Nanobody design against a Dielma fastidiosa PRD domain protein

The target is a PRD domain protein (TIGR03582 family) from Dielma fastidiosa.

Target sequence: MKLKYLDTILNNSDVSAEVSEEIVRCMKQVDEKLKQLKIEFSDENAEMVFTNHLVALTKRILSKEFIPDLDDSLMEGVSLQAMQLSEELVKDLFESHGCEVNKSELFLVATHIQLYLENRKDGKNNE

Starting nanobody, numbered sequentially along the chain: QVQLQESGGGLVQAGGSLRLSCAASGSIFAIIKTGWYRQAPGKQRELLASILINGKTSYADSVKDRFTISRDNAKNTVYLQINSLKPEDTAVYYCNSLILLESGPLDDYWGQGTQVTVSS

In silico complex, binder last:
Amino acid sequence: MKLKYLDTILNNSDVSAEVSEEIVRCMKQVDEKLKQLKIEFSDENAEMVFTNHLVALTKRILSKEFIPDLDDSLMEGVSLQAMQLSEELVKDLFESHGCEVNKSELFLVATHIQLYLENRKDGKNNE
Amino acid sequence: QVQLQESGGGLVQAGGSLRLSCAASGSIFAIIKTGWYRQAPGKQRELLASILINGKTSYADSVKDRFTISRDNAKNTVYLQINSLKPEDTAVYYCNSLILLESGPLDDYWGQGTQVTVSS
């Protein structure tokens, strides 16, 4: 994750300076988890889109206003590995703000991780 | 901002085939799920087929032998191949897609529909 995208995303956002500072702290912590997990996006657009998603997730955590519960059948669209990495990446983000880990939010993060895993393994875009 | 547009409908003789397309436009990160539906006059809208982000499919029993759903992620398009058409397949066909935007929101979108008319 590149912190440069963070400045752009937050400058376009209608958040207070205090909220903006907390988001930056959260994103630095998530970035350290990305390095530990060795998750690196080869495509700058994919990395920017992922960073934007994590900022949006952090805002939802700070406001405690999560996405609606998603149907469990949607979980079949991502691998167990993608879901496990998603949880490892953001579990502390939820818990440090007094939130239980939200499975539907993990699924959305997992869609980004699934793309990363697919691009790393075969270098092809398959149906 | 996001638009779904169905195409590929029209008038066809019984026994014929059509390929319906559901094309999504906008700043889309991923189409999580697409469902194809149809609605004949005076009837409830019915789900025919669905496809998940990983390509996993599901079909209504009434159409599973004749209809095939597929997706082209590069074009943000989902297709419904409809074969061996019967007059009772005459309906407006709609797609619904659950879409995750590049800006982060997740929401459902409906197309405007495409008419399929099957002559005997």

All structures here are computed, and each edit's effect is inferred from a model's assessment of the interface, not measured.

Trial 1. Q: With the starting nanobody as the template, what does p.Asp107Asn do in CDR3?

A: It is predicted to weaken binding greatly. Neither side chain at 107 keeps steady contact with the target, yet the pose shifts: the binder's Phe29 leaves target Val49, Thr111 and His112 for His53, Ala56 and Arg60. Removing the negative charge may disturb the loop indirectly, but the contacts do not reveal how.

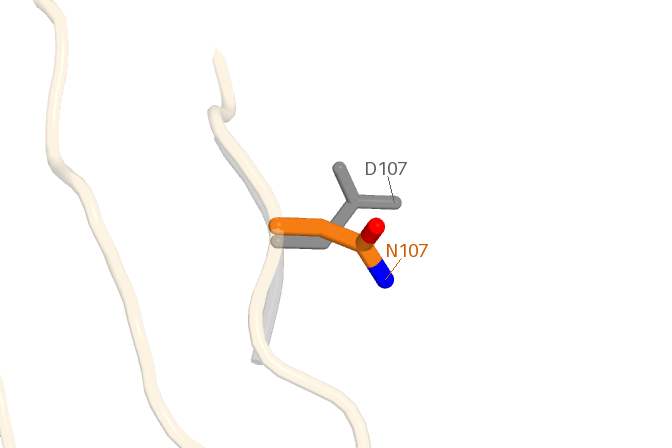
The p.Asp107Asn site, with the old binder laid onto the new pose and no target residue near enough to draw; close-ups show old side chains in gray, new ones in orange and target residues in blue. Only one of the repeated predictions is pictured each time, with dashes for its possible hydrogen bonds; the text goes by what most predictions agree on, which may be fewer bonds.

Trial 2. Q: How does p.Lys56Leu, in CDR2, fare?

A: The result is a large predicted loss. Lys56 packs against target Glu76 and forms a salt bridge with it, whereas the leucine variant cannot be placed reliably on the target. Leucine has no charge to offer the carboxylate, which probably explains the loss. Lys56 stays.

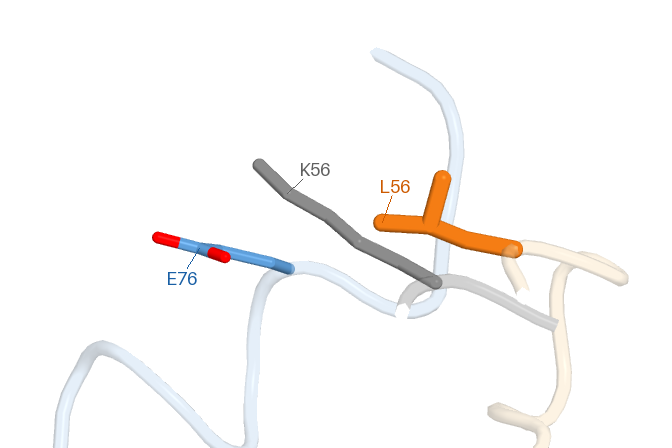
The p.Lys56Leu edit, shown with target Glu76.

Trial 3. Q: What follows from the charge reversal p.Glu102Arg in CDR3?

A: Predicted binding is essentially unchanged, so the template stands. Glu102 rests on target Val49 and makes a backbone hydrogen bond to Asn52; arginine retains only the packing. Both side chains have a nonpolar stem, which may matter more to Val49 than the charge at the tip.

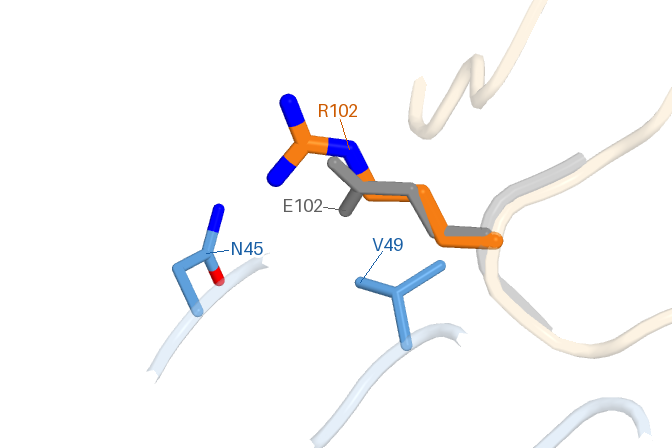
The p.Glu102Arg edit, shown with target Asn45 and Val49.

Trial 4. Q: What is the effect of p.Ile53Leu in CDR2?

A: The predicted effect is positive, and Leu53 enters the template. Isoleucine lies against target Gly77, while leucine, which branches farther from the backbone, reaches Thr111. The binder's Ile32 also meets Thr111, and its Asn54 gains a backbone-to-backbone hydrogen bond with Gly77. A better-seated CDR2 seems to outweigh the lost contacts of binder Phe29 with Thr111 and binder Leu100 with Leu108.

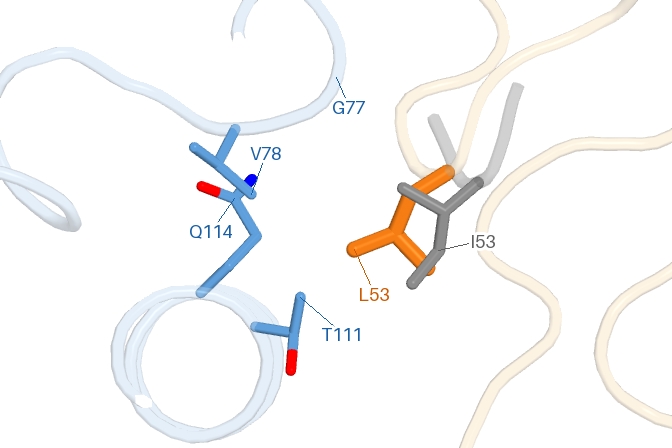
The p.Ile53Leu edit, shown with target Gly77, Val78, Thr111 and Gln114.

Trial 5. Q: What happens with p.Phe29Arg/p.Leu53Asp, in CDR1 and CDR2?

A: The pair is strongly disfavored by the calculation. In the template, Phe29 covers target Val49, His112 and Leu115, and Leu53 touches Thr111; the variant has no dependable pose. Burying charges at these largely nonpolar contacts is plausibly costly, though the two edits' effects cannot be separated.

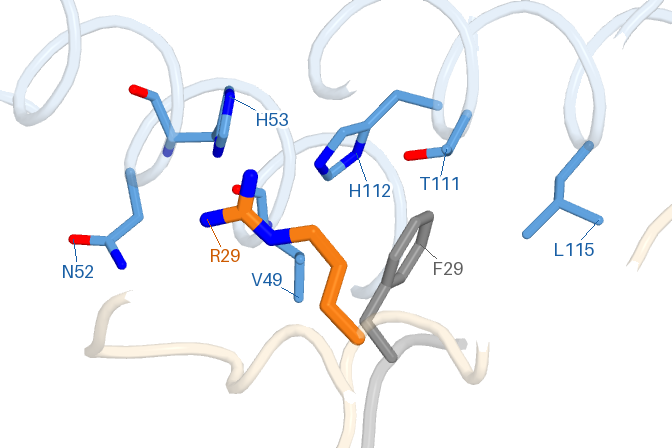
The p.Phe29Arg edit, with the variant laid onto the earlier pose beside target Val49, Asn52, His53, Thr111, His112 and Leu115.

Trial 6. Q: How does p.Glu102Arg in CDR3 behave now that the template carries Leu53?

A: By the model, the nanobody is about as likely to bind as before. Glutamate and arginine each simply lean on target Val49, again suggesting that this contact is indifferent to charge. The template keeps Glu102.

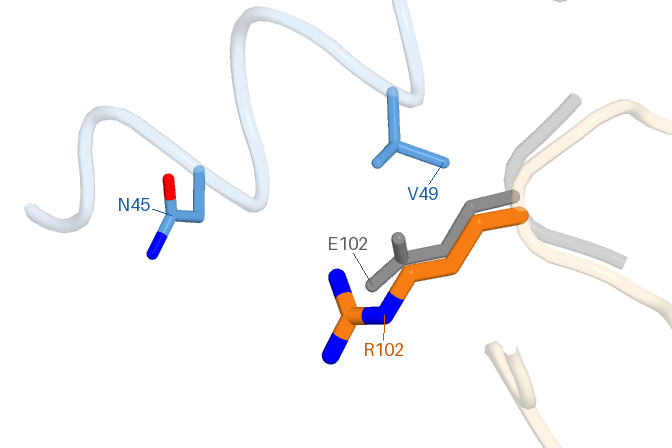
The p.Glu102Arg edit on the Leu53 template, shown with target Asn45 and Val49.

Trial 7. Q: What does adding a methyl group to CDR3 with p.Gly104Ala do?

A: The predicted effect is neutral. Gly104 only grazes target Asn52, and alanine finds no lasting partner, so the methyl group apparently has nothing to fill. The binder's Leu100 regains target Leu108 without evident benefit, and the edit is not kept.

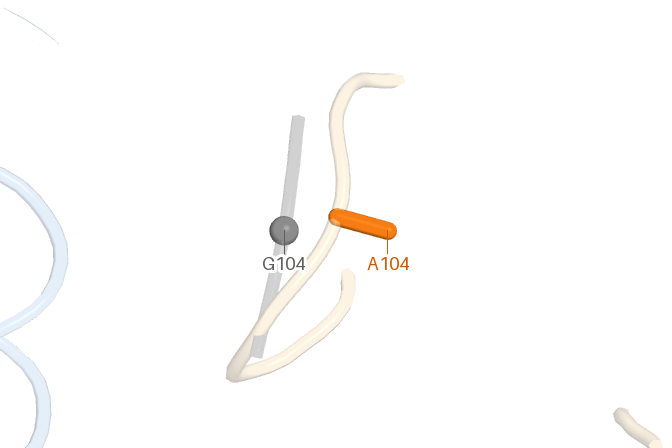
The p.Gly104Ala site, with no target residue near enough to draw.

Trial 8. Q: How does the calculation treat p.Leu106Pro in CDR3?

A: This edit is predicted to strengthen binding, and Pro106 joins the template. Proline packs against the same target residues as leucine, Leu70 and Leu108. Elsewhere in the loop, Leu100 picks up target Leu108, and Glu102 gains a hydrogen bond to Asn52 and a backbone one to His53. Proline's ring restricts the backbone, so it may hold CDR3 in a useful shape while preserving the hydrophobic contact.

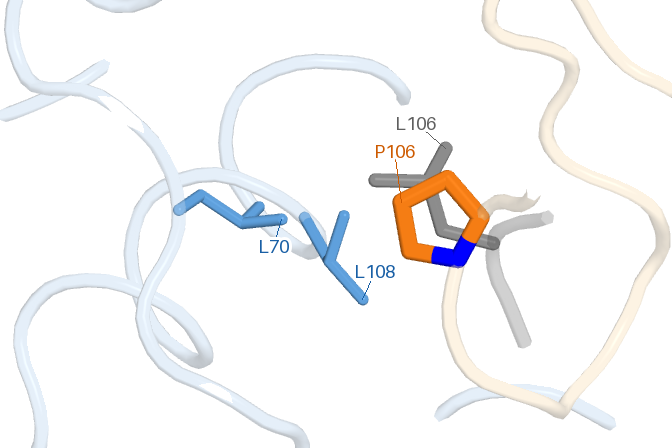
The p.Leu106Pro edit, shown with target Leu70 and Leu108.

Trial 9. Q: What comes of p.Phe29Lys in CDR1?

A: The variant is less likely to bind, by the model. Of Phe29's target partners, lysine keeps Val49 but loses His112 and Leu115. The binder's Leu100 reaches His112, while its Lys56 stops packing on Glu76. A charged tip probably suits this mostly nonpolar patch poorly, and Phe29 remains.

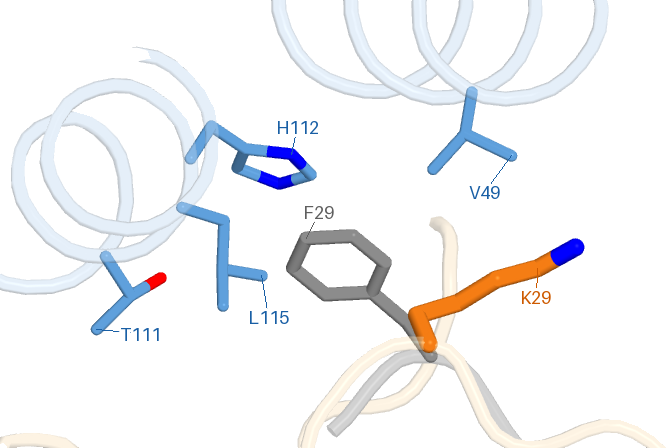
The p.Phe29Lys edit, shown with target Val49, Thr111, His112 and Leu115.

Trial 10. Q: And what of p.Phe29Ser at the same CDR1 position?

A: There is no clear predicted gain or loss, and the template is unchanged. Serine merely brushes target Val49, His112 and Leu115, and the binder's Lys56 loses its packing on Glu76. However, binder Ile32 gains target Leu74 and binder Leu53 gains Leu115, which may compensate. The aromatic ring therefore appears dispensable in this template.

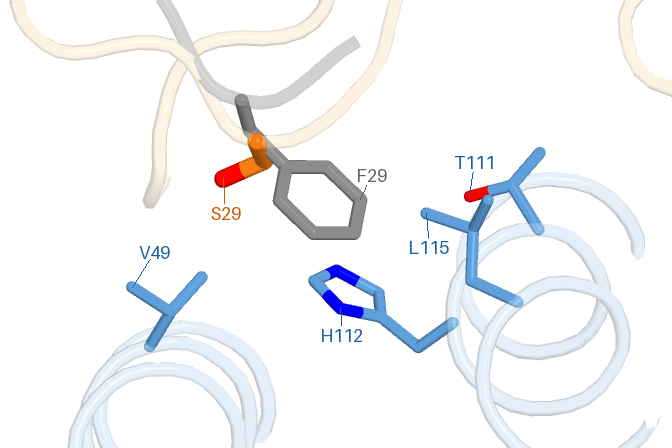
The p.Phe29Ser edit, shown with target Val49, Thr111, His112 and Leu115.

Trial 11. Q: What does p.Lys56Tyr do in CDR2?

A: It is predicted to weaken binding severely. Lysine's packing and salt bridge with target Glu76 give way to a complex that the model cannot settle. Tyrosine can pack and donate a hydrogen bond, but like leucine it is uncharged, so the positive charge is probably what counts. Lys56 is retained.

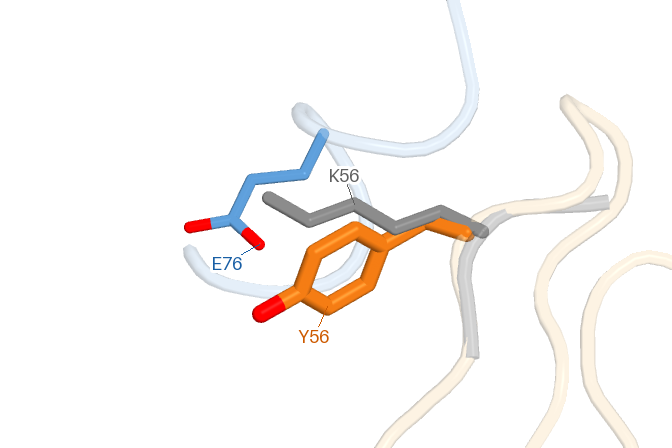
The p.Lys56Tyr edit, with the variant laid onto the earlier pose beside target Glu76.

Trial 12. Q: How does the CDR3 pair p.Glu102Arg/p.Pro105Ala fare?

A: The pair is favored by the calculation, and both edits pass into the template. Like glutamate, Arg102 packs on target Val49, but it trades hydrogen bonds to Asn52 and His53 for one to Asn45 and a backbone bond to Asn52. Ala105 gives up proline's contact with target Ile67. The backbone bond to target Arg60 passes from binder Ser103 to Gly104. The binder's Ile32 gains target Leu74 and its Leu100 gains His53, while its Pro106 loses Leu70.

A more flexible loop may let the long arginine reach Asn45. Still, arginine alone was neutral on earlier templates and alanine is untested alone, so neither edit can take the credit.

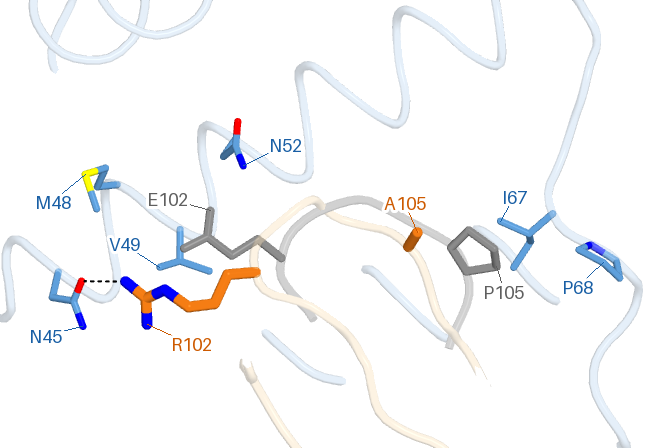
The p.Glu102Arg/p.Pro105Ala edits, shown with target Asn45, Met48, Val49, Asn52, Ile67 and Pro68.

Trial 13. Q: What follows from removing a CDR3 hydroxyl with p.Ser103Ala?

A: The predicted effect is negative, so Ser103 stays. Serine makes only glancing contact with target Asn52 and Ala56, whereas alanine packs on His53 and forms backbone hydrogen bonds to His53 and Arg60. Binder Ala105 and Pro106 also gain target Ile67 and Leu70, respectively. However, binder Arg102 loses its bonds to Asn45 and Asn52, and Leu100 leaves His53. The rearrangement seems to cost more than the new contacts supply.

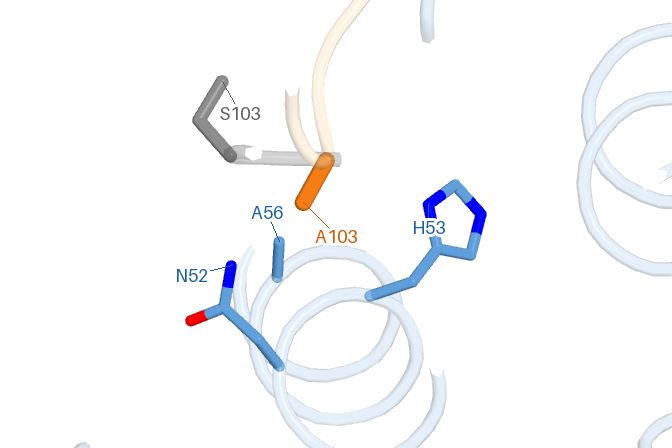
The p.Ser103Ala edit, shown with target Asn52, His53 and Ala56.

Trial 14. Q: What is the effect of p.Phe29Asn in CDR1?

A: By the model, this variant is far less likely to bind. Phe29 sits on target Val49, His112 and Leu115, but with asparagine no trustworthy pose emerges. An amide may be awkward to bury here. Serine was tolerated on the previous template, though, so neither polarity nor loss of the ring fully explains the result. Phe29 is kept.

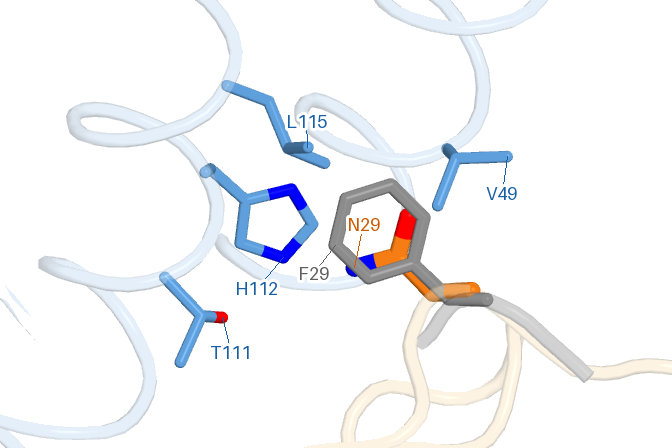
The p.Phe29Asn edit, shown with target Val49, Thr111, His112 and Leu115.

Trial 15. Q: What happens with p.Phe29Trp/p.Leu53Val, in CDR1 and CDR2?

A: Together they bring a large predicted loss. Phe29's contacts with target Val49, His112 and Leu115 disappear, as do Leu53's with Thr111 and Gln114, and neither replacement finds a steady partner. The pose moves, breaking binder Asn54's backbone bond with Gly77 and Lys56's packing and salt bridge with Glu76. Tryptophan may be too bulky or valine too short; this trial cannot tell which.

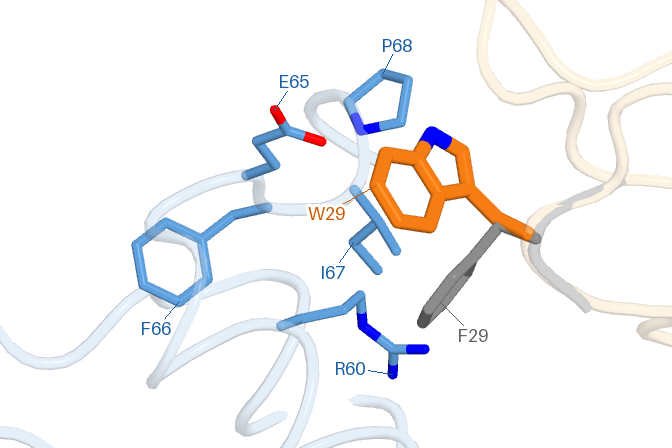
The p.Phe29Trp edit, with the old binder laid onto the new pose beside target Arg60, Glu65, Phe66, Ile67 and Pro68.

Trial 16. Q: How does p.Leu100Phe fare in CDR3?

A: It is disfavored by the calculation, and Leu100 remains. Phenylalanine keeps leucine's contacts with target His53, Leu108 and Thr111 and adds His112, while binder Ala105 gains Ile67. Yet binder Leu53 loses target Gln114, Arg102 loses its hydrogen bond to Asn45, and Gly104 loses its backbone bond to Arg60. The larger ring probably nudges its neighbors out of place.

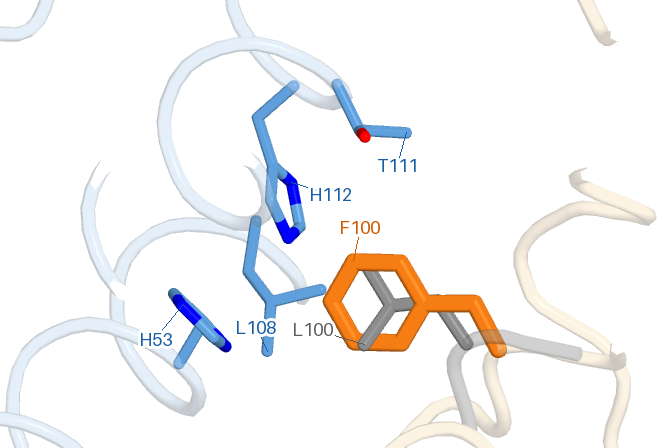
The p.Leu100Phe edit, shown with target His53, Leu108, Thr111 and His112.

The best design overall is the template from trial 12, carrying p.Ile53Leu/p.Glu102Arg/p.Pro105Ala/p.Leu106Pro. It is predicted to bind far better than the starting nanobody, and its modelled interface is confident.

Final sequence: QVQLQESGGGLVQAGGSLRLSCAASGSIFAIIKTGWYRQAPGKQRELLASILLNGKTSYADSVKDRFTISRDNAKNTVYLQINSLKPEDTAVYYCNSLILLRSGAPDDYWGQGTQVTVSS

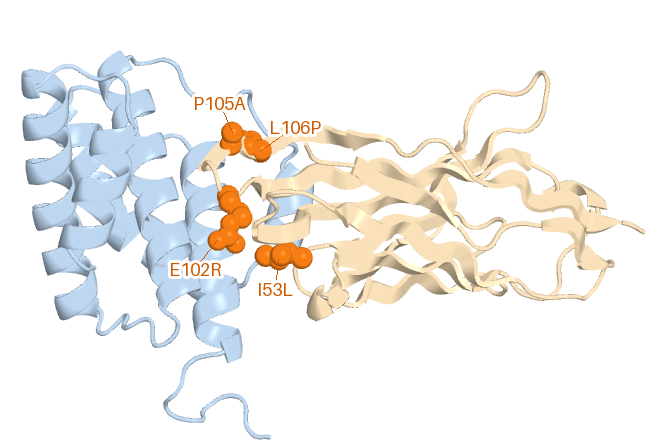
The whole final complex, with the target in pale blue, the binder in pale orange and side chains that differ from the start as orange spheres.

What does this target want from a binder? The predictions favor nonpolar packing across its helices, supported by polar anchors. In CDR2, they favor positively charged Lys56 against target Glu76 and Leu53 against Thr111 and Gln114. The binder's Leu52 and Asn54 also engage Glu76 and Gly77, by packing and hydrogen bonding. In CDR1, Phe29 covers target Val49, His112 and Leu115, although serine was a neutral substitute. Binder Ile32, Lys33 and Leu98, none of them edited, meet target Leu74, with Ile32 also touching Phe107.

In CDR3, the predictions favor medium-sized Leu100 against target His53, Leu108 and Thr111, and rigid Pro106 against Ile67 and Leu108. They favor Arg102 together with Ala105, in a loop where Arg102 bonds to target Asn45 and Asn52 and Gly104 to Arg60.

They disfavor uncharged replacements for binder Lys56, lysine or asparagine at 29, phenylalanine at 100, alanine at 103 and asparagine at 107. The paired edits at 29 and 53, whether charged or resized, are also disfavored. Extra contacts at one position are not predicted to help when they displace the surrounding hydrogen bonds.